Side-chain substitutions in a minibinder against a Chloroflexota ester cyclase

The site on this ester cyclase from Chloroflexota presents a binder with mixed chemistry. Its helices and strands carry many phenylalanine, methionine, leucine and valine side chains, interspersed with acidic residues and histidines. A binder has to cover the nonpolar surface while leaving the polar groups either a partner or access to water. All structures and binding outcomes described here are predictions from a computational model, and none has been measured in the laboratory.

Target sequence: MRRGDFNKKNVDALGDFLAEDIVDHNPPPNVEPGIAGIKVMFREFFAAFPDMSVQVDDLIAEGDKVVMRVTTTGTHQGDFMGIAATGKKVSFGEIHILRIADGKMAEHWGVEDQMGMMQQLGVIPS

Starting sequence of the 63-residue minibinder: MFFPLVAVLAVFLARPDLFRGMPEYVRKSRRLREAPDGTPEERRRLTEEVQEVLQEMIEEMRR

In silico complex, binder last:
């Protein structure tokens, strides 16, 4: 699948792998809980980084949990968290823990290299 | 930048094959944990099945 194809009507497919009552332990501030808030977050991020691409670098599993280590890349082409488009490219790491229940993702914990991302955008010194 | 779940969802939308193995892995792992009365052969077989699913998930990740 090409990178751009996942941004068409793909947001409606998020319910295929998210539990209706999913718990996100690391949500952004002021976001509506549940799938509705997740759809907003996805649309906002993708509007700012329309070429967003995520590579899975590592996968570990134990019990009812799966851990993914990923690298996210993109070009800053729209307003993001109050920062006007800079045209800069970013590449930053993330680690995610998923709890799987009843065939769907029921919980999520995640961290991302926010300092690295902001340095690459030129918002803070490197 | 507090959007970490977005990355996971982008992965699964682009590569649903990477998600598909996770429920199977968890179901088999639970059977292994919840079958204390199984014979040693049954427990070895379940362990092999769990390992096979995990290995397939890793191989799909590398594709």
């Amino acid at each position: 699948m090409r990178r751009g194809d996942f941004n068409k009507k793909n947001v409606d497919a998020l319910g295929d792998f998210l539990a209706e009552d999913i718990v996100d332990h690391n949500p952004p501030p002021n976001v509506e809980p549940g799938i509705a808030g997740i759809k907003v977050m996805f649309r906002e991020f993708f509007a700012a980084f329309p070429d967003m691409s995520v590579q899975v670098d590592d996968l570990i599993a134990e019990g009812d949990k799966v851990v993914m280590r990923v690298t996210t890349t993109g070009t800053h082409q729209g307003d993001f968290m109050g920062i006007a488009a800079t045209g800069k490219k970013v590449s930053f790491g993330e680690i995610h823990i998923l709890r799987i229940a009843d065939g769907k993702m029921a919980e999520h914990w995640g961290v991302e290299d926010q300092m690295g991302m902001m340095q690459q955008l030129g918002v803070i010194p490197s | 930048m507090f959007f970490p779940l977005v990355a996971v969802l982008a992965v699964f939308l682009a590569r649903p094959d990477l998600f598909r193995g996770m429920p199977e892995y968890v179901r088999k792992s639970r059977r292994l944990r919840e079958a204390p009365d199984g014979t040693p052969e049954e427990r070895r077989r379940l362990t092999e099945e769990v390992q096979e699913v995990l290995q397939e998930m890793i191989e799909e990740m590398r594709r």

The binder begins with a short loop that lies against target residues including Pro28, Glu112 and Gln114. Its first helix runs between the target helices bearing Phe17 and Phe42 and the strands bearing Val54, Met68 and Leu98. Its second helix reaches target Ala61 and Ile100, and its third rests on target Leu59. Each mutant is made from the parent sequence, meaning the best design up to that point, and is compared with it. Substituted residues always belong to the binder.

With methionine in place of Phe3 and glutamine in place of Leu13, the modelled interface deteriorates sharply. In the opening loop, Met3 keeps target Met41 and Phe45 but loses Pro28, Met81 and a backbone hydrogen bond to Glu112. In the first helix, polar Gln13 gives up target Ala13, Leu14 and Phe17. Both positions shed nonpolar packing, so either could be responsible.

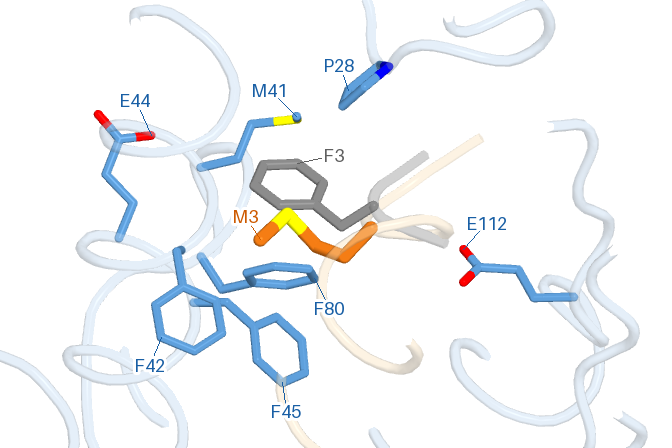
Methionine (orange) in place of Phe3 (gray), with target residues in blue, including Pro28, Met41 and Phe45. Only one of the repeated predictions is pictured each time, with dashes for its possible hydrogen bonds; some don't hold up in repeat predictions, and the text doesn't count them.

Leucine in place of Phe19 greatly reduces predicted binding. The parent's ring extends from the second helix to target Phe17 and Lys104, whereas the mutant cannot be placed reliably on the target. Since leucine is also hydrophobic, the size or flat shape of the ring probably matters.

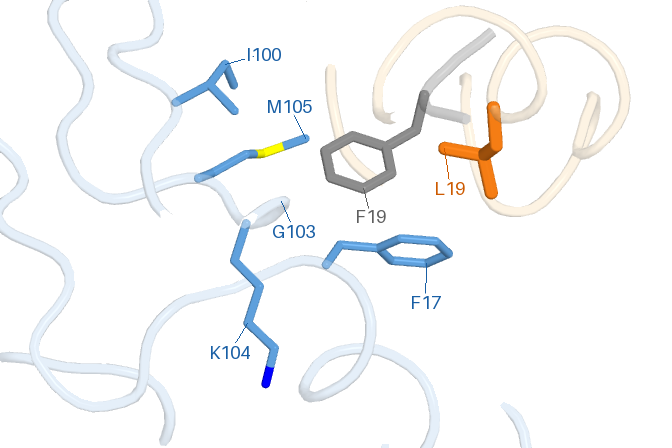
Leucine in place of Phe19, near target Phe17 and Lys104.

Phenylalanine in place of Leu13 makes the modelled interface much worse. The ring reaches target Phe6 but leaves Ala13 and Phe17. Nearby, binder Phe12 loses target Met68 and Leu98, and binder Leu5 loses target Asp24, suggesting that the extra bulk disturbs the seating of the whole first helix.

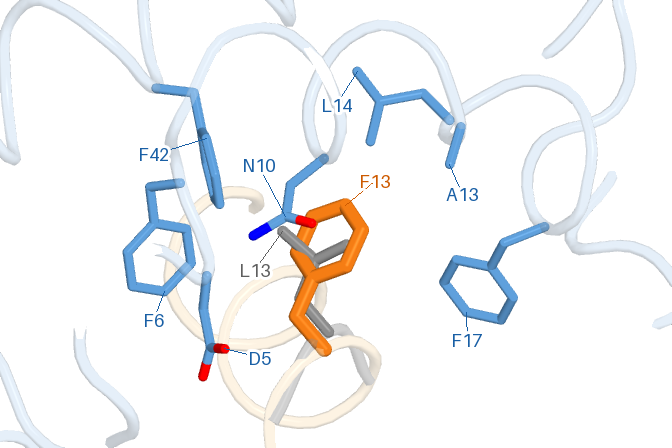
Phenylalanine in place of Leu13, among target Phe6, Asn10, Leu14, Phe17 and Phe42.

For tyrosine in place of Phe19 together with leucine in place of Met57, predicted binding is strongly reduced. In the parent, Phe19 meets target Phe17 and Lys104, and Met57 in the third helix meets target Leu59. The mutant has no dependable bound structure, so the effects of the added hydroxyl and the shorter, branched chain cannot be separated.

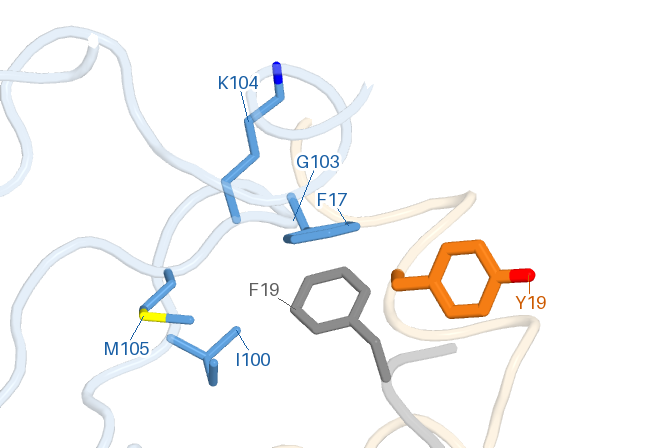
Tyrosine in place of Phe19, laid onto the parent's pose beside target Phe17 and Lys104.

Tyrosine in place of Phe3 and tryptophan in place of Ala14 leave predicted binding about the same. Tyr3 keeps most of the aromatic packing and forms a hydrogen bond to target Glu44, while the backbone bond to Glu112 disappears. Trp14 spreads over target Arg2, Arg3 and Phe6 and bonds to the Arg3 backbone, but binder Val8 loses target Met68. The gains may simply offset the losses, and neither substitution is kept.

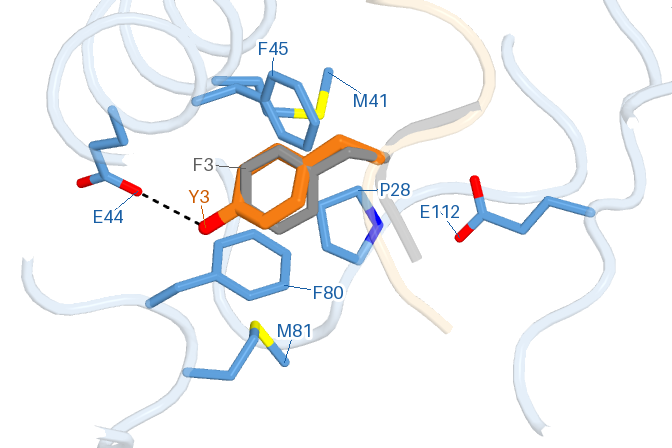
Tyrosine in place of Phe3, with target Pro28, Met41, Glu44, Phe45 and Phe80.

With phenylalanine in place of Leu54, predicted binding falls steeply. This third-helix leucine only grazes target Leu59 and Ala61, so its contacts do little to explain why the mutant's position becomes uncertain. The larger ring might crowd the target strand or the binder's own helices.

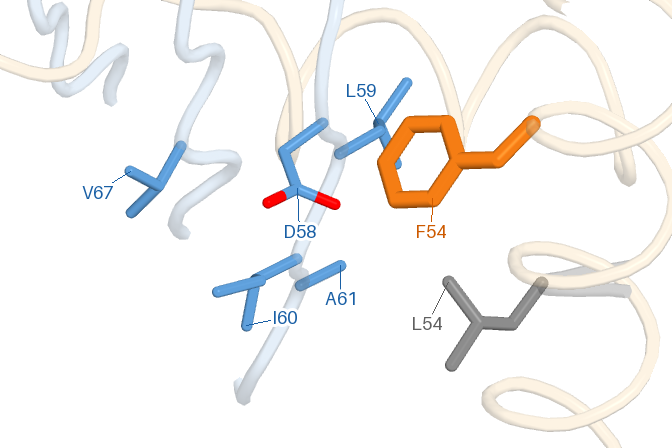
Phenylalanine in place of Leu54, superimposed on the parent's pose near target Leu59 and Ala61.

The mutant with lysine in place of Val8 and histidine in place of Ser29 shows a large loss of predicted binding. In the parent, Val8 sits against target Met68, His96 and Leu98, and Ser29 in the second helix lies on target Gly63. Burying a charge at position 8 is a plausible cause, but the model settles on no clear arrangement, and the bulkier histidine may contribute.

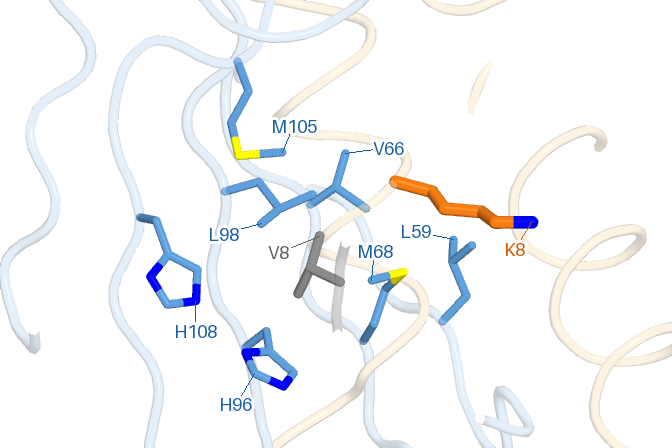
Lysine in place of Val8, laid onto the parent's pose among target Met68, His96 and Leu98.

Glycine in place of Tyr25 causes the modelled interface to deteriorate severely. The tyrosine lies against target Ala61 and Glu62 and forms a hydrogen bond to the Ala61 backbone. Glycine removes that side chain and may also loosen the second helix, and the binder is no longer placed with confidence.

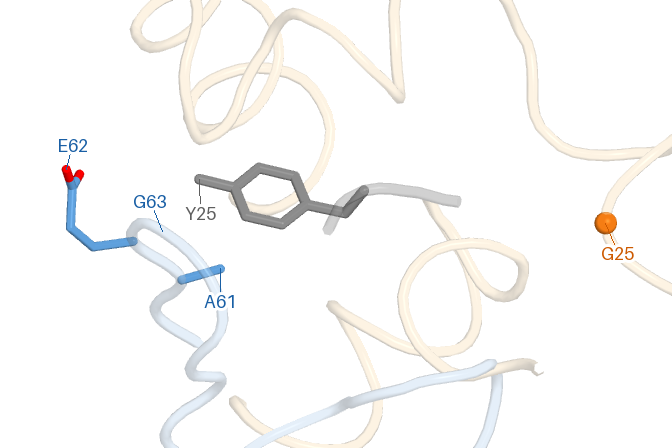
Glycine in place of Tyr25, overlaid on the parent's pose beside target Ala61, Glu62 and Gly63.

Serine in place of Phe2, combined with tyrosine in place of Val26, reduces predicted binding substantially. The parent's Phe2 touches target Gln114 and makes a backbone hydrogen bond to Glu112, while Val26 fits against target Asp64 and Ile100. Lost loop packing and crowding at the second helix are both possible, but the mutant complex is too uncertain to distinguish them.

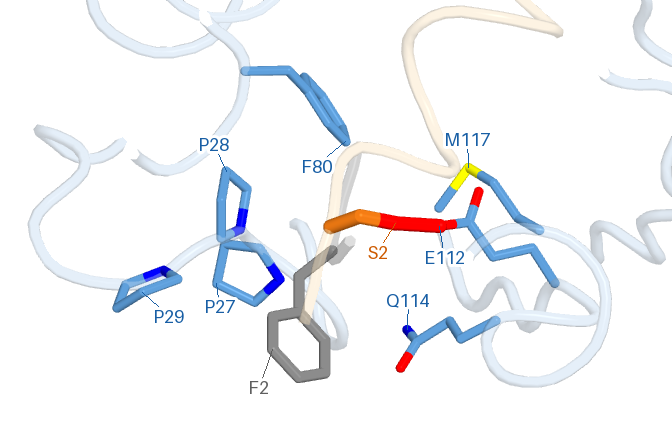
Serine in place of Phe2, near target Pro28, Glu112 and Gln114.

With leucine in place of Val6, the modelled interface improves. This first-helix residue keeps target Met41 and Phe42 but leaves Phe45 and Met52. Target Ile38 now meets binder Phe3 and Leu9 instead of Leu5, and Phe3 loses target Phe45 and its backbone bond to Glu112. These exchanges do not clearly explain the gain, though leucine's longer reach and greater preference for helices may help. The mutant becomes the parent sequence.

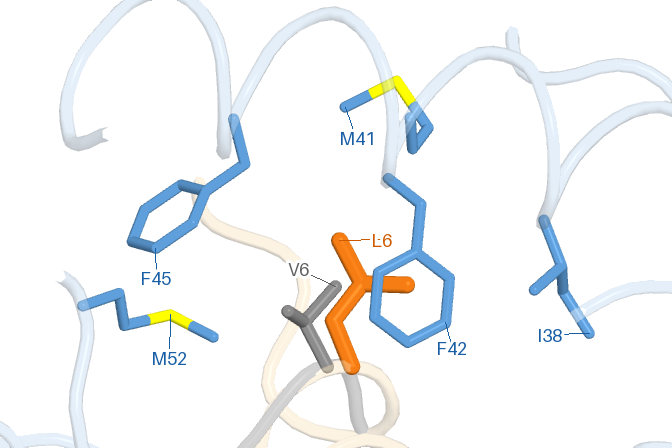
Leucine in place of Val6, with target Ile38, Met41, Phe42, Phe45 and Met52.

Leucine in place of Ala10 and aspartate in place of Ala14 improve predicted binding. Where Ala10 reaches only target Phe42, Leu10 also meets target Met1, Phe46 and Met52, apparently filling a nonpolar space beside the first helix. Position 14 has no persistent target contact in either this parent or the mutant. The contacts point toward the leucine, although the pair does not isolate its effect. Both substitutions join Leu6 in the parent sequence.

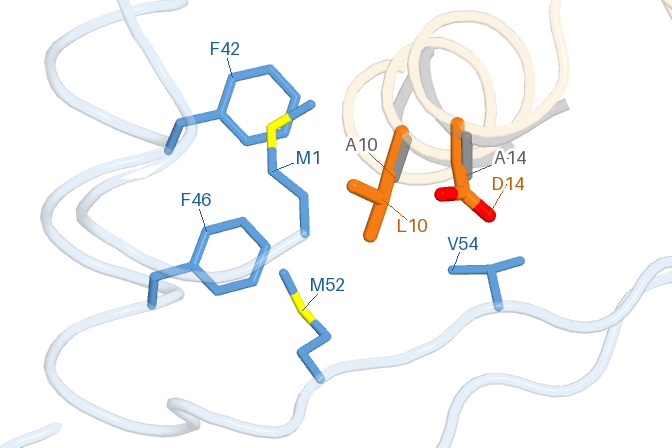
Leucine in place of Ala10 and aspartate in place of Ala14, with target Met1, Phe42, Phe46 and Met52.

When phenylalanine stands in place of Tyr25, predicted binding is greatly reduced. The ring still touches target Ala61, but the hydrogen bond to its backbone and the contact with Glu62 are gone, and binder Ser29 leaves target Gly63. Only a hydroxyl has been removed. Together with the glycine mutant, this suggests that the hydrogen bond anchors the second helix.

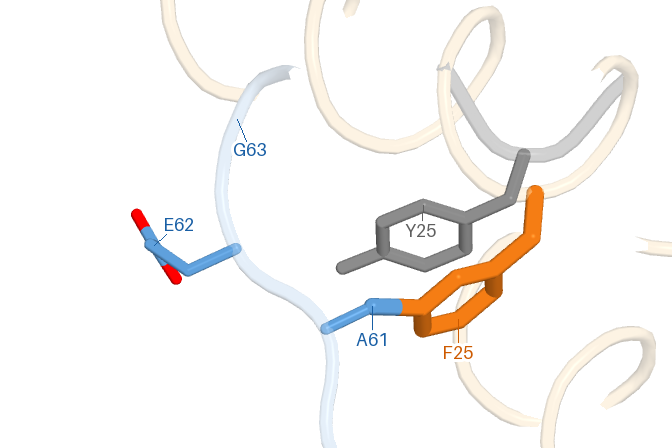
Phenylalanine in place of Tyr25, next to target Ala61, Glu62 and Gly63.

Valine in place of Phe2 and alanine in place of Phe12 give a far poorer modelled interface. In the current parent, Phe2 lies against target Phe80, Met81, Glu112, Gln114 and Met117, whereas Val2 makes only glancing contact. In the first helix, Ala12 retains target Phe17 but cannot span the gap to Met68, Leu98 and Met105. New contacts at binder positions 10 and 14 do not compensate, and either missing ring could account for the result.

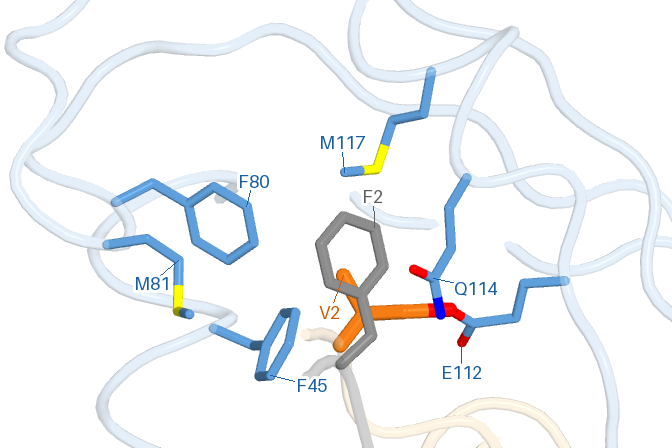
Valine in place of Phe2, among target Phe80, Met81, Glu112, Gln114 and Met117.

With glycine in place of Pro4 and threonine in place of Ala7, predicted binding is essentially unchanged. The start of the first helix loses proline's packing against target Gly110 and Glu112, and the opening loop rearranges its contacts. Thr7 keeps target Val54, reaches His96 and forms a hydrogen bond to Glu94. A small polar side chain appears to fit here, though the two changes may cancel. The parent sequence is retained.

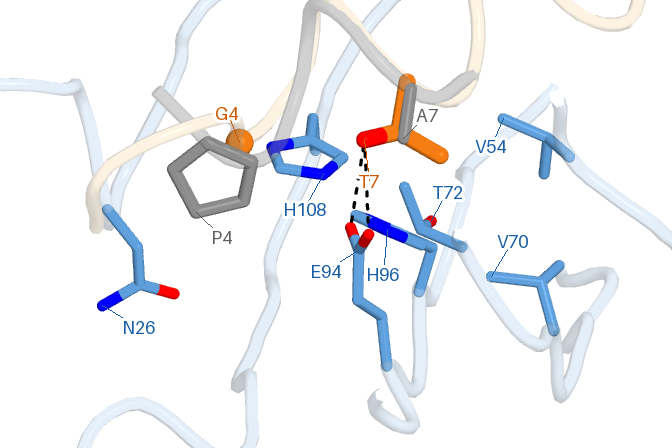
Glycine in place of Pro4 and threonine in place of Ala7, near target Val54, Glu94 and His96.

Glycine in place of Met57 lowers predicted binding by a wide margin. The side chain that rests on target Leu59 is removed, and the model finds no reliable orientation for the binder. Both the lost nonpolar contact and glycine's tendency to destabilize a helix could be involved.

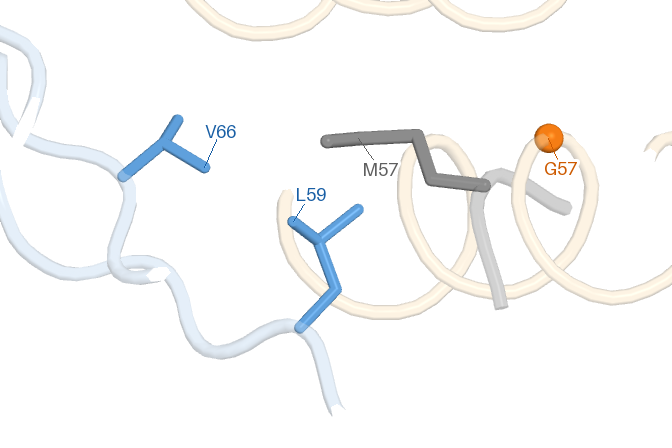
Glycine in place of Met57, beside target Leu59 and Val66.

Given arginine in place of Leu13 and valine in place of Ile58, the modelled interface deteriorates markedly. Leu13 nestles among target Met1, Leu14, Phe17 and Phe42, while arginine abandons that cluster and merely brushes target Arg3 and Gly4. Binder Phe12 also loses target Met68. Position 58 hardly meets target Leu59 in either form, making the charge at position 13 the likelier cause, though it is not tested alone.

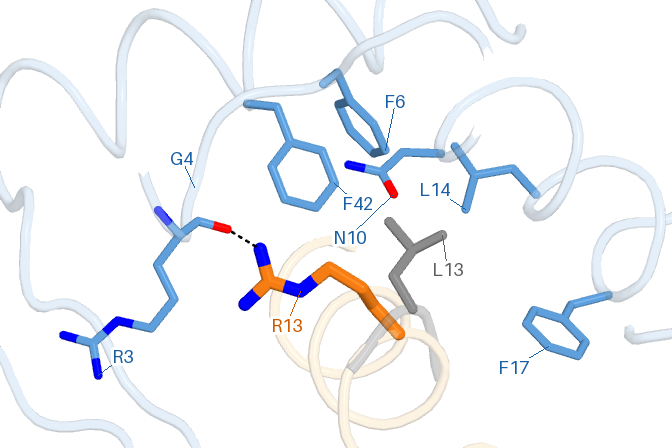
Arginine in place of Leu13, with target Arg3, Gly4, Leu14, Phe17 and Phe42.

Isoleucine in place of Phe3 reduces predicted binding. The loop residue keeps target Pro28 and Met41 and exchanges Ile38 for Phe45. So similar a set of contacts explains little, but a flat ring may fit this surface better than a branched aliphatic chain.

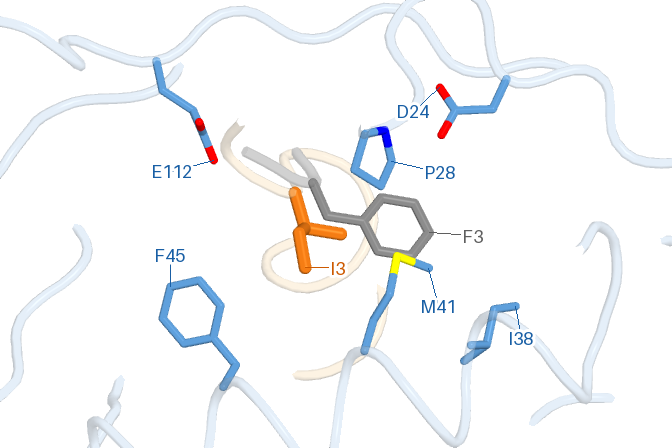
Isoleucine in place of Phe3, among target Pro28, Ile38, Met41 and Phe45.

Serine in place of Met1 with valine in place of Phe2 makes little difference to predicted binding. Ser1 largely releases target Met81, and Val2 keeps target Glu112 and Gln114 while losing Phe80, Met81 and Met117. This packing at the binder's tip seems dispensable, which suggests that the earlier loss with Val2 and Ala12 owes more to the removal of Phe12. Neither substitution is carried forward.

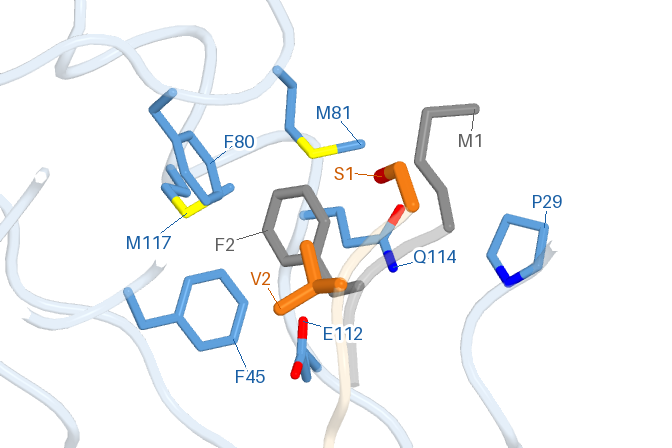
Serine in place of Met1 and valine in place of Phe2, near target Met81, Glu112 and Gln114.

With valine in place of Phe19, predicted binding is much reduced. Valine still reaches target Phe17 but not Lys104. In the first helix, binder Val8 and Phe12 lose target Met68 as binder Val11 gains it, and binder Leu6 loses target Met41. As with leucine at position 19, a smaller aliphatic group seems unable to replace the ring, which may also help position the neighbouring helix.

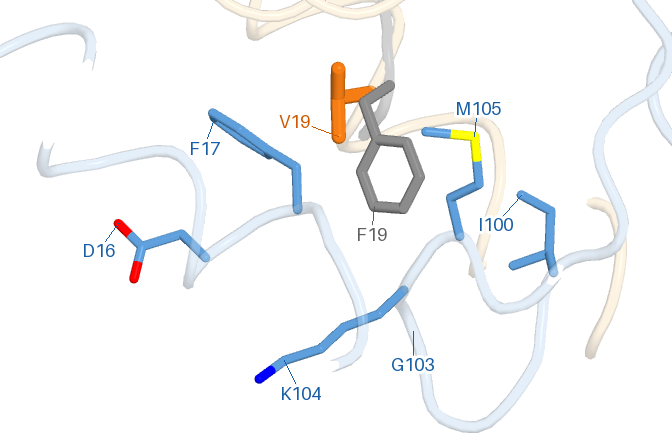
Valine in place of Phe19, beside target Phe17, Gly103 and Lys104.

The best design overall carries leucine in place of Val6, leucine in place of Ala10 and aspartate in place of Ala14. Its predicted binding is greatly improved over the starting sequence, and its interface is modelled with confidence.

Final sequence: MFFPLLAVLLVFLDRPDLFRGMPEYVRKSRRLREAPDGTPEERRRLTEEVQEVLQEMIEEMRR

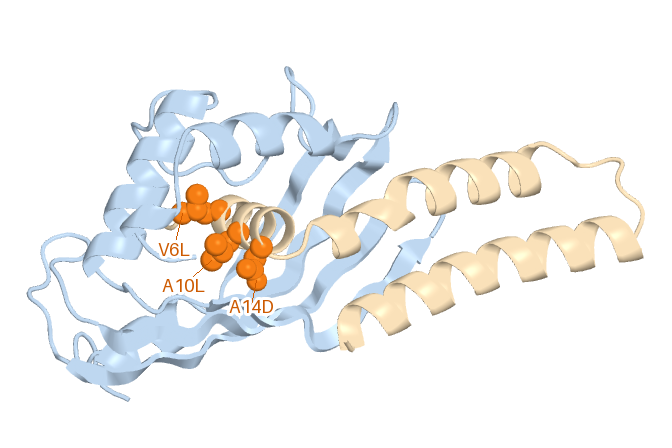
The whole final complex, with the target in pale blue, the binder in pale orange and the side chains that differ from the start as orange spheres.

For this target, the predictions favor a hydrophobic first helix with side chains sized to their surroundings. Binder leucines at positions 6, 9, 10 and 13 gather around target Phe42, while binder Val8 and Phe12 cover target Met68, Leu98 and Met105. The improved mutants have leucine in place of smaller residues at positions 6 and 10, the latter alongside Asp14. Beyond this helix, the predictions favor phenylalanine at position 19 against target Phe17 and Lys104, tyrosine at position 25 with its hydroxyl bonded to the backbone of target Ala61, and methionine at position 57 against target Leu59. An aromatic ring appears preferable at position 3, whereas positions 1, 2, 4, 7 and 14 accept some changes in paired substitutions.

The predictions argue against phenylalanine at positions 13 and 54, smaller aliphatic residues at 19, loss of the hydroxyl at 25 and glycine at 25 or 57. Less directly, the paired mutants warn against polar or charged side chains at 13, lysine at 8 and alanine at 12. New hydrogen bonds to the target's acidic residues bring no net predicted gain in the mutants that form them, so the favored approach is to fill nonpolar space closely while preserving the aromatic anchors.